# Mutating a minibinder against a bacterial peroxiredoxin

The target is a thioredoxin-dependent peroxiredoxin from Pseudomonadota: MKTIEELELLKQGMIEQLPQDMLNIMESSLSDMLSKKLDSHALQYGDIAPNFSLLSTENQPINLYKLLENKPVVISFFRGSWCPFCVKELEHFENNLKLIQQEKNMHFIAISPQKSEISAQLKKEKSLSINILSDVENQVANKFGLVFTLPENVRELYKCLGAYLPDFNGDDSYKLPIPATYLIGQDKKIHFAYVNVNYMERADISALINSLD

The starting design is a 93-residue minibinder: MRERLRGLSPAERNRAIGEALAEGLEEGDEELAREAVEEMSEEELREMIEAARSENRANFGMMYPAYAPAFYYAEGNEDLLLEILEEELRRRQ

The two are predicted to dock like this:
Amino acid sequence: MKTIEELELLKQGMIEQLPQDMLNIMESSLSDMLSKKLDSHALQYGDIAPNFSLLSTENQPINLYKLLENKPVVISFFRGSWCPFCVKELEHFENNLKLIQQEKNMHFIAISPQKSEISAQLKKEKSLSINILSDVENQVANKFGLVFTLPENVRELYKCLGAYLPDFNGDDSYKLPIPATYLIGQDKKIHFAYVNVNYMERADISALINSLD
Amino acid sequence: MRERLRGLSPAERNRAIGEALAEGLEEGDEELAREAVEEMSEEELREMIEAARSENRANFGMMYPAYAPAFYYAEGNEDLLLEILEEELRRRQ
């Protein structure tokens, strides 16, 4: 799959285009986040996935354990539509949706803290058919051990770049999920987990798909 | 404007363009803003126009960080920014 190459090109393009002072802030913030082991409580392979109900962009409640009665579920936790790495990953999942749903017989859902109307706009702009659920105040992400608070020293930079988080999430907590991809089996256990504090990196879909034997 | 850009790396050039655009919008100096926009590529113009019409400018800002401050400093002058961008794109056609 070519997602890793596309993400690396995106990363390189941002580095080449960032003024040095902005680049210093972003690199320092990422280094700080990596040093803090923010993923130390994240659910892992073999853990029981907690149940939840969240609303889709169509205001339909989606319940994890009910989905699992039918099929395994792929869950993608993403930061928001303001994050170009997240958007690229969602497009990649959309392009592989037939493989996931039809050939591997799995459900797919994406989860972020952003307001449902913003997720609906993303689906329209990118022609996405995937289910995107709104995790108000990161309640579900917190059960998965994924929540962190965006460091204060990058908040003004994010705002300058168009990512004022209260506008996307509807609250001023600055809490976000660590990007993560899970495959949950019908036994309610995690069969694949990719959690990476480095938000510019994403899981290989091939490894995900082949994790259920 | 072009003398200021001479000899700059691509990133330094784009930052100089973005700063001039933001300054022109903030201070109401339309000539400075138009001079800055004249130095943008057609691709950059099209992407910035699309972002100016959207409620979500973050993907543009992350991809073109040198130009993102223009939206921040254009508060209250957003219609002018869009007009200047669209006029320059039309002028090139």

The target site combines hydrophobic side chains, including Leu18, Trp82, Pro84, Leu161 and Phe168, with polar ones such as Gln17, Asp21 and Ser81. From the binder's first helix, Arg15 forms a salt bridge with target Asp21. Binder Asn56, in a loop, and Asn59, in helix 4, hydrogen-bond to target Ser81, while helices 4 and 5 supply most of the packing.

All structures here are computer models, and every effect on binding is predicted from them rather than measured. Each candidate mutates the working design, the best so far, and is compared with it.

## Glu50 to Ala, Met63 to Lys, Pro69 to Ala

This candidate outperforms the starting design in silico. Binder Ala69, in helix 5, rests against target Pro19 and Met22, where proline made only glancing contacts. Lys63 gives up methionine's contact with target Leu10, and position 50 stays clear of the interface. The binder also shifts, losing its Arg15 salt bridge. No single mutation can be credited, and all three enter the working design.

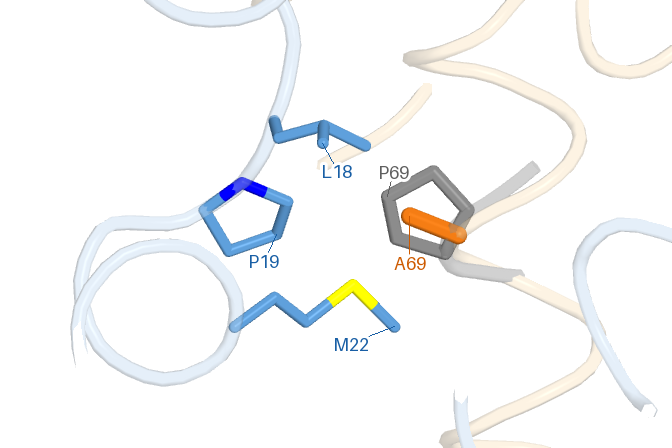
Pro69 to Ala near target Pro19 and Met22, with the old side chain gray, the new one orange and target residues blue. These views use one predicted model apiece and draw its polar contacts as dashes; a bond that most other predictions lack is treated as absent in the text.

## Asn56 to Asp, Ala69 to Gln, Tyr72 to Arg

Predicted binding is weaker, and the complex cannot be modelled reliably. Binder Tyr72 had lain against target Met22, Glu156, Leu157 and Cys160, a largely nonpolar patch that arginine may suit poorly. Gln69 needs more room than alanine, and Asp56 could bring negative charge near target Glu125.

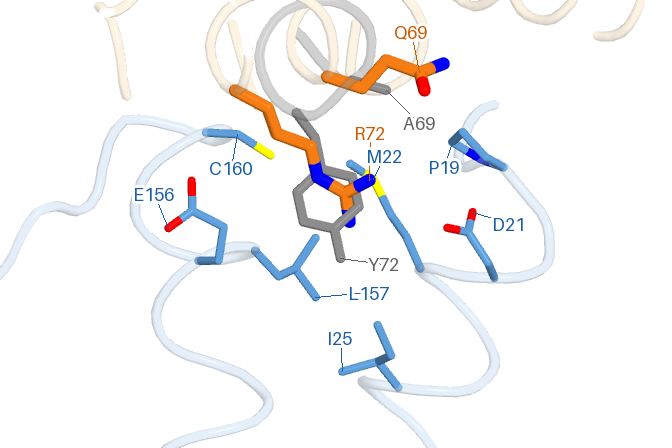
Tyr72 to Arg and Ala69 to Gln, with target Pro19, Met22, Glu156 and Cys160.

## Ala11 to Arg

The mutation is predicted to be tolerated, with essentially no change. In helix 1, binder Arg11 keeps alanine's contact with target Gln17 and adds a salt bridge to target Glu16. Exposed ion pairs often gain little because water competes for both charges. The working design keeps Ala11.

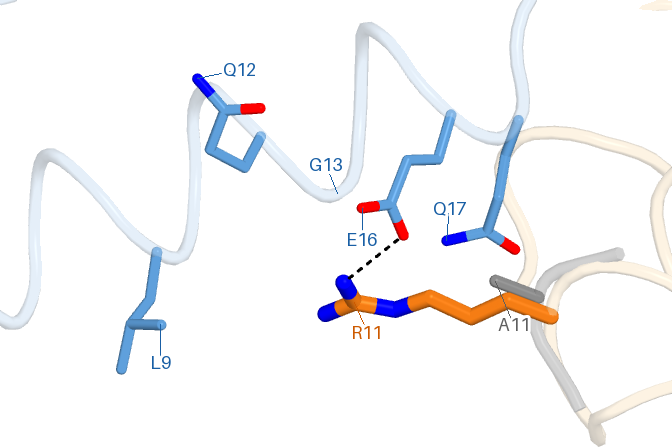
Ala11 to Arg beside target Glu16 and Gln17.

## Pro65 to Thr

Predicted affinity falls sharply, with no dependable placement of the binder. Binder Pro65, early in helix 5, had sat against target Gln17 and Leu18. Its rigid ring probably provides both a close fit and a backbone shape that threonine cannot reproduce.

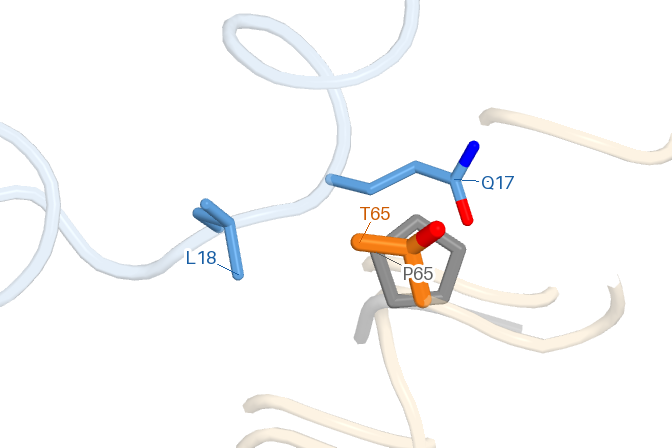
Pro65 to Thr beside target Gln17 and Leu18.

## Met62 to Phe

This mutation is predicted to boost binding. Binder Met62, in helix 4, touched target Trp82 and Pro84; phenylalanine reaches Met26, Pro84, Tyr158, Leu161 and Ala163. The broad, rigid ring appears to fill this hydrophobic pocket more completely. As the binder resettles, its Asn14 gains a hydrogen bond to target Gln17, and its Asn56 one to the target Ser81 backbone. Phe62 joins the working design.

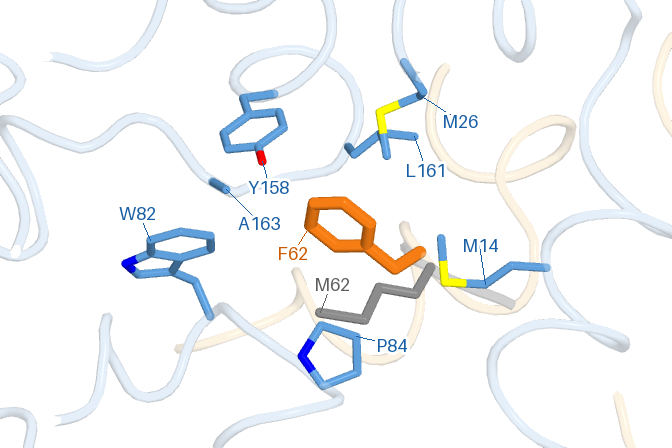
Met62 to Phe among target Met26, Pro84, Tyr158, Leu161 and Ala163.

## Asn59 to Gln, Gly61 to Asn, Phe62 to Met

The candidate underperforms by a wide margin in silico. Binder Met62 reaches only target Pro84 and Val87, and the longer Gln59 loses the hydrogen bond to the target Ser81 backbone. Binder Asn61 gains one to the target Leu161 backbone, apparently too little compensation. The earlier comparison at position 62 suggests that losing the ring contributes.

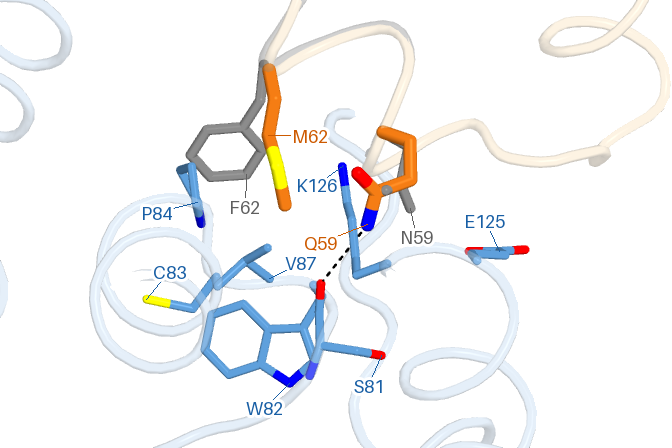
Phe62 to Met and Asn59 to Gln near target Ser81, Pro84 and Val87.

## Asn56 to Gln

Predicted affinity falls. Binder Asn56 had hydrogen-bonded to target Ser81, including its backbone, and leaned on target Phe168. Glutamine makes no lasting contact, and the binder moves. Both residues carry an amide, so one extra methylene seems enough to spoil the geometry.

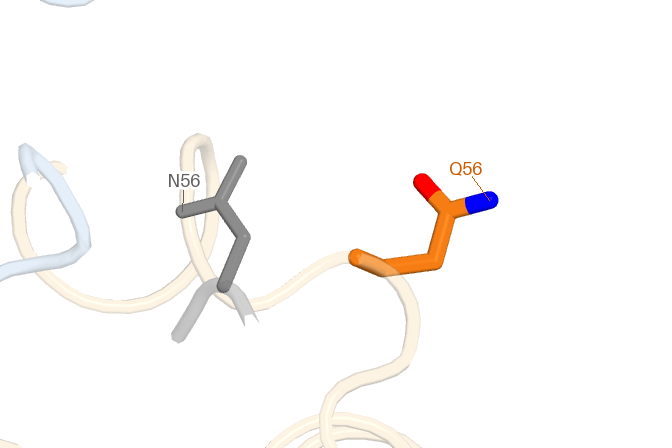
Asn56 to Gln, with no target residue near enough to be drawn.

## Asn56 to Leu, Ala58 to Leu

Together these are predicted to be highly damaging. Binder Leu56 touches target Asp167 and Phe168, but its side chain cannot hydrogen-bond. Binder Ala58 had nestled against target Trp82, Gly162 and Ala163, whereas Leu58 meets Phe168 instead, suggesting that it outgrows the niche. The displaced binder also brings its Glu55 near the like-charged target Asp167.

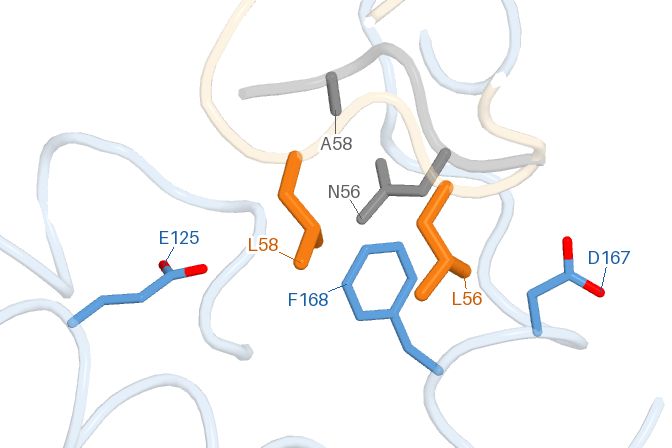
Asn56 to Leu and Ala58 to Leu near target Asp167 and Phe168.

## Arg15 to Met, Asn56 to Arg, Asn59 to Val

Predicted binding is much weaker, and the binder's position becomes uncertain. The mutations remove binder Arg15, which by now pairs with target Asp21 again, and both asparagines that bonded to target Ser81. Losing these polar anchors together may explain the result, though their shares cannot be separated.

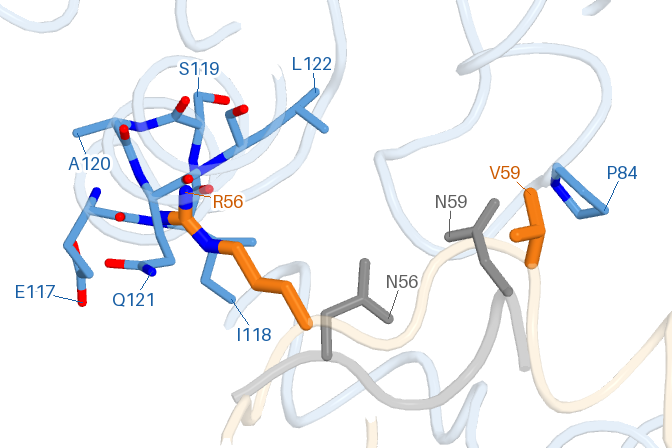
Asn56 to Arg and Asn59 to Val, with target Pro84 and Glu117 through Leu122.

## Asn59 to Asp, Phe62 to Leu, Pro65 to Ile

This set is predicted to diminish binding greatly. Binder Asp59 loses its hydrogen bond and sits near target Glu125, where repulsion is likely. Leu62 retains only target Pro84 from the pocket. Binder Ile65 keeps target Gln17 and Leu18 and adds Met14, although it lacks proline's backbone constraint.

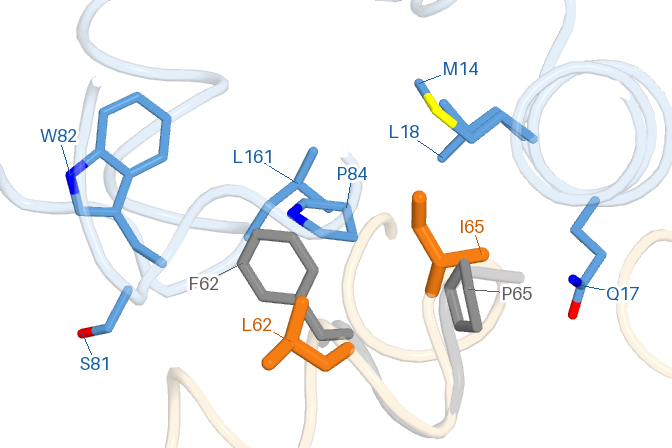
Phe62 to Leu and Pro65 to Ile, with target Met14, Gln17, Leu18 and Pro84.

## Ala11 to Ser, Glu55 to Asp, Ala68 to Leu

Predicted affinity drops steeply, and no convincing complex emerges. Binder Ala68, in helix 5, had sat directly against target Leu161, so leucine may crowd it. Position 11 has already accepted arginine and binder Glu55 only grazed target Gln121, making position 68 the likeliest, though unproven, cause.

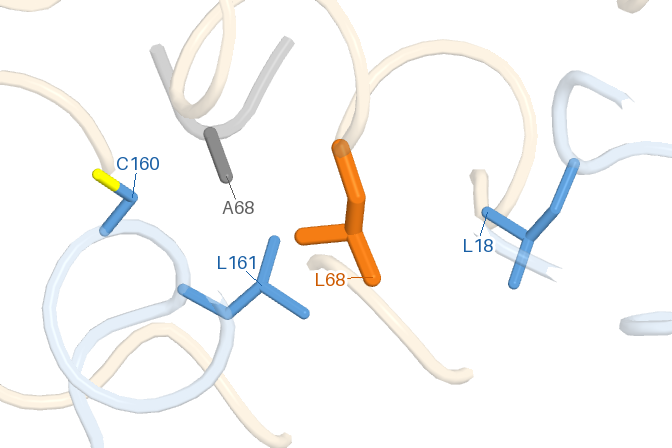
Ala68 to Leu near target Leu18, Cys160 and Leu161.

## Ala11 to Tyr, Asn56 to Leu

In silico, this pair underperforms badly. Binder Tyr11 spreads over target Gly13, Glu16 and Gln17, while Leu56 again trades the bonds to target Ser81 for contact with Asp167 and Phe168. Both Leu56 candidates fare poorly, which points toward the lost amide without clearing the tyrosine.

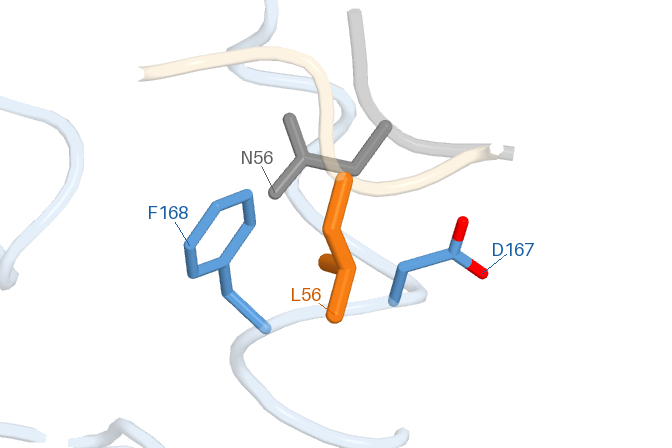
Asn56 to Leu beside target Asp167 and Phe168.

## Asn59 to Tyr, Phe62 to Val, Ala69 to Trp

The combination is predicted to be severely damaging and yields no trustworthy model of the complex. Binder Val62 is probably too short for the pocket. Meanwhile, Tyr59 and Trp69 put large rings where smaller residues lay near target Pro84 and Cys160, respectively.

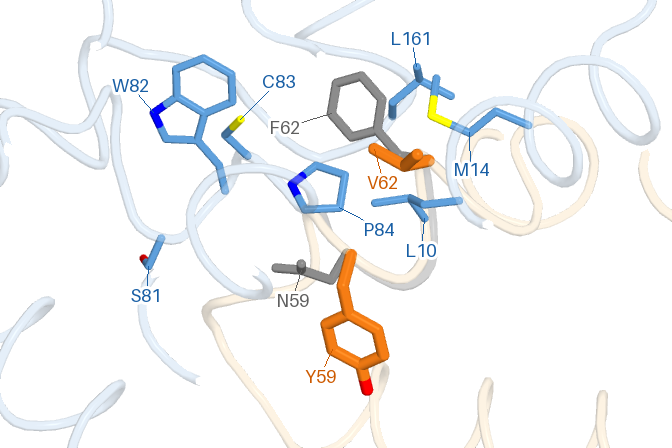
Phe62 to Val and Asn59 to Tyr, with target Ser81, Trp82, Pro84 and Leu161.

## Glu12 to Asp, Ala68 to Pro

Predicted binding is far weaker, with the binder's placement unresolved. Binder Glu12 only brushed target Pro19. Proline at 68 is the stronger suspect: lacking a backbone amide hydrogen, it could distort helix 5 where alanine met target Leu161.

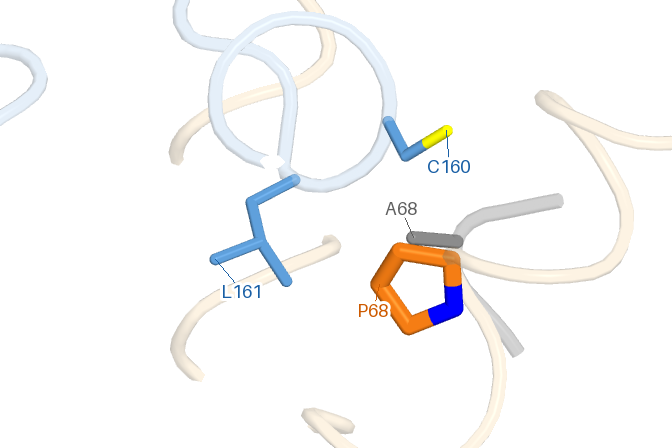
Ala68 to Pro beside target Cys160 and Leu161.

## Glu12 to Thr, Asn59 to Ile

These mutations are predicted to be advantageous. Binder Ile59 gives up the hydrogen bond to target Ser81 but stays against Pro84, whose nonpolar ring may favor a hydrophobic partner. Binder Thr12 makes no persistent contact, while nearby Pro10 now meets target Glu16. The contacts do not reveal which mutation is responsible, and both enter the working design.

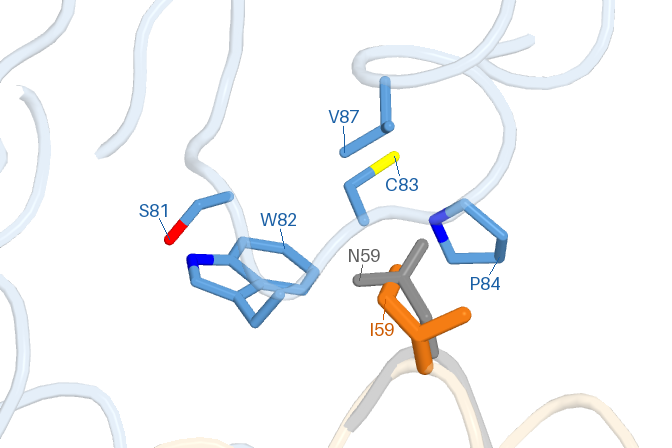
Asn59 to Ile near target Ser81, Pro84 and Val87.

## Pro10 to Ala, Asn56 to Asp, Lys63 to Arg

Predicted affinity falls a long way. Binder Asp56 loses the bond to target Ser81 and lies near the like-charged Glu125. Binder Ala10 loses target Glu16, and Arg63, like lysine, only skims target Gln17. The binder shifts, and its Arg15 salt bridge breaks.

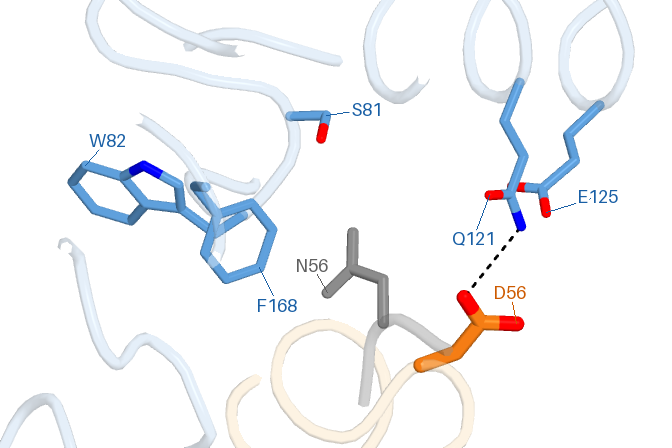
Asn56 to Asp near target Ser81, Glu125 and Phe168.

## Asn56 to Ser, Ala58 to Ser, Gly61 to Phe

This candidate is predicted to diminish binding substantially. Binder Ser56 holds no stable contact, and Ser58 keeps target Trp82 and Gly162 but loses Ala163. Binder Phe61 gains target Met14, Leu18 and Leu161, yet the binder moves and its first helix loses several earlier contacts. Added hydrophobic packing apparently does not offset these losses.

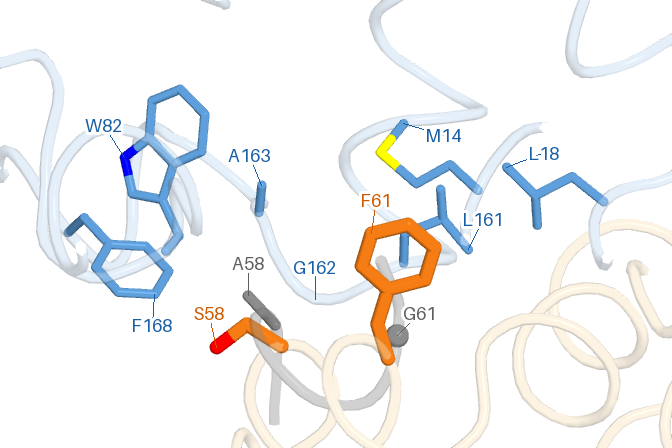
Ala58 to Ser and Gly61 to Phe, with target Met14, Leu18, Trp82 and Leu161.

## The final design

The best design carries Glu12 to Thr, Glu50 to Ala, Asn59 to Ile, Met62 to Phe, Met63 to Lys and Pro69 to Ala. It far outperforms the starting design in silico, and its interface is modelled with confidence.

Its sequence is: MRERLRGLSPATRNRAIGEALAEGLEEGDEELAREAVEEMSEEELREMIAAARSENRAIFGFKYPAYAAAFYYAEGNEDLLLEILEEELRRRQ

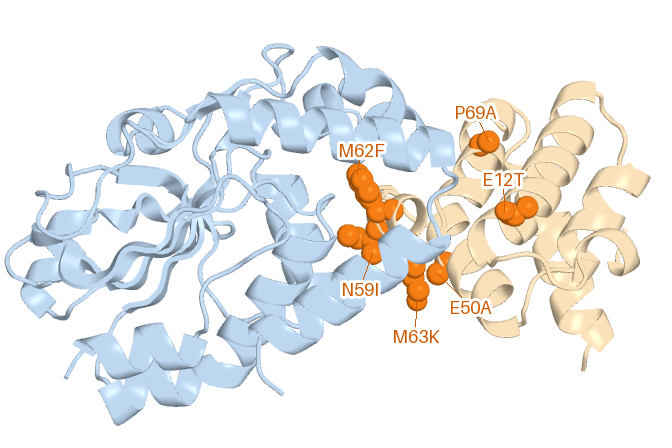
The final complex, with the target pale blue, the binder pale orange and side chains that differ from the start as orange spheres.

## What this target wants from a binder

The predictions favor an aromatic ring at binder position 62, filling the pocket lined by target Met14, Met26, Trp82, Pro84, Tyr158, Leu161 and Ala163. They also favor Asn56, sized to bond with target Ser81, and Pro65 against target Gln17, Leu18 and Pro19. Single mutations support each of these choices.

Less direct evidence favors alanine at binder positions 58, 68 and 69, and isoleucine at 59 against target Pro84. Around this core, binder Asn14, Arg15, Arg57 and Tyr72 make modelled polar links to target Gln17, Asp21, the Cys160 backbone and Glu156, respectively.

The predictions argue against acidic residues at binder positions 56 and 59 near target Glu125, bulk at the alanine sites, proline at 68, and extra peripheral contacts gained at the expense of Asn56 or Phe62.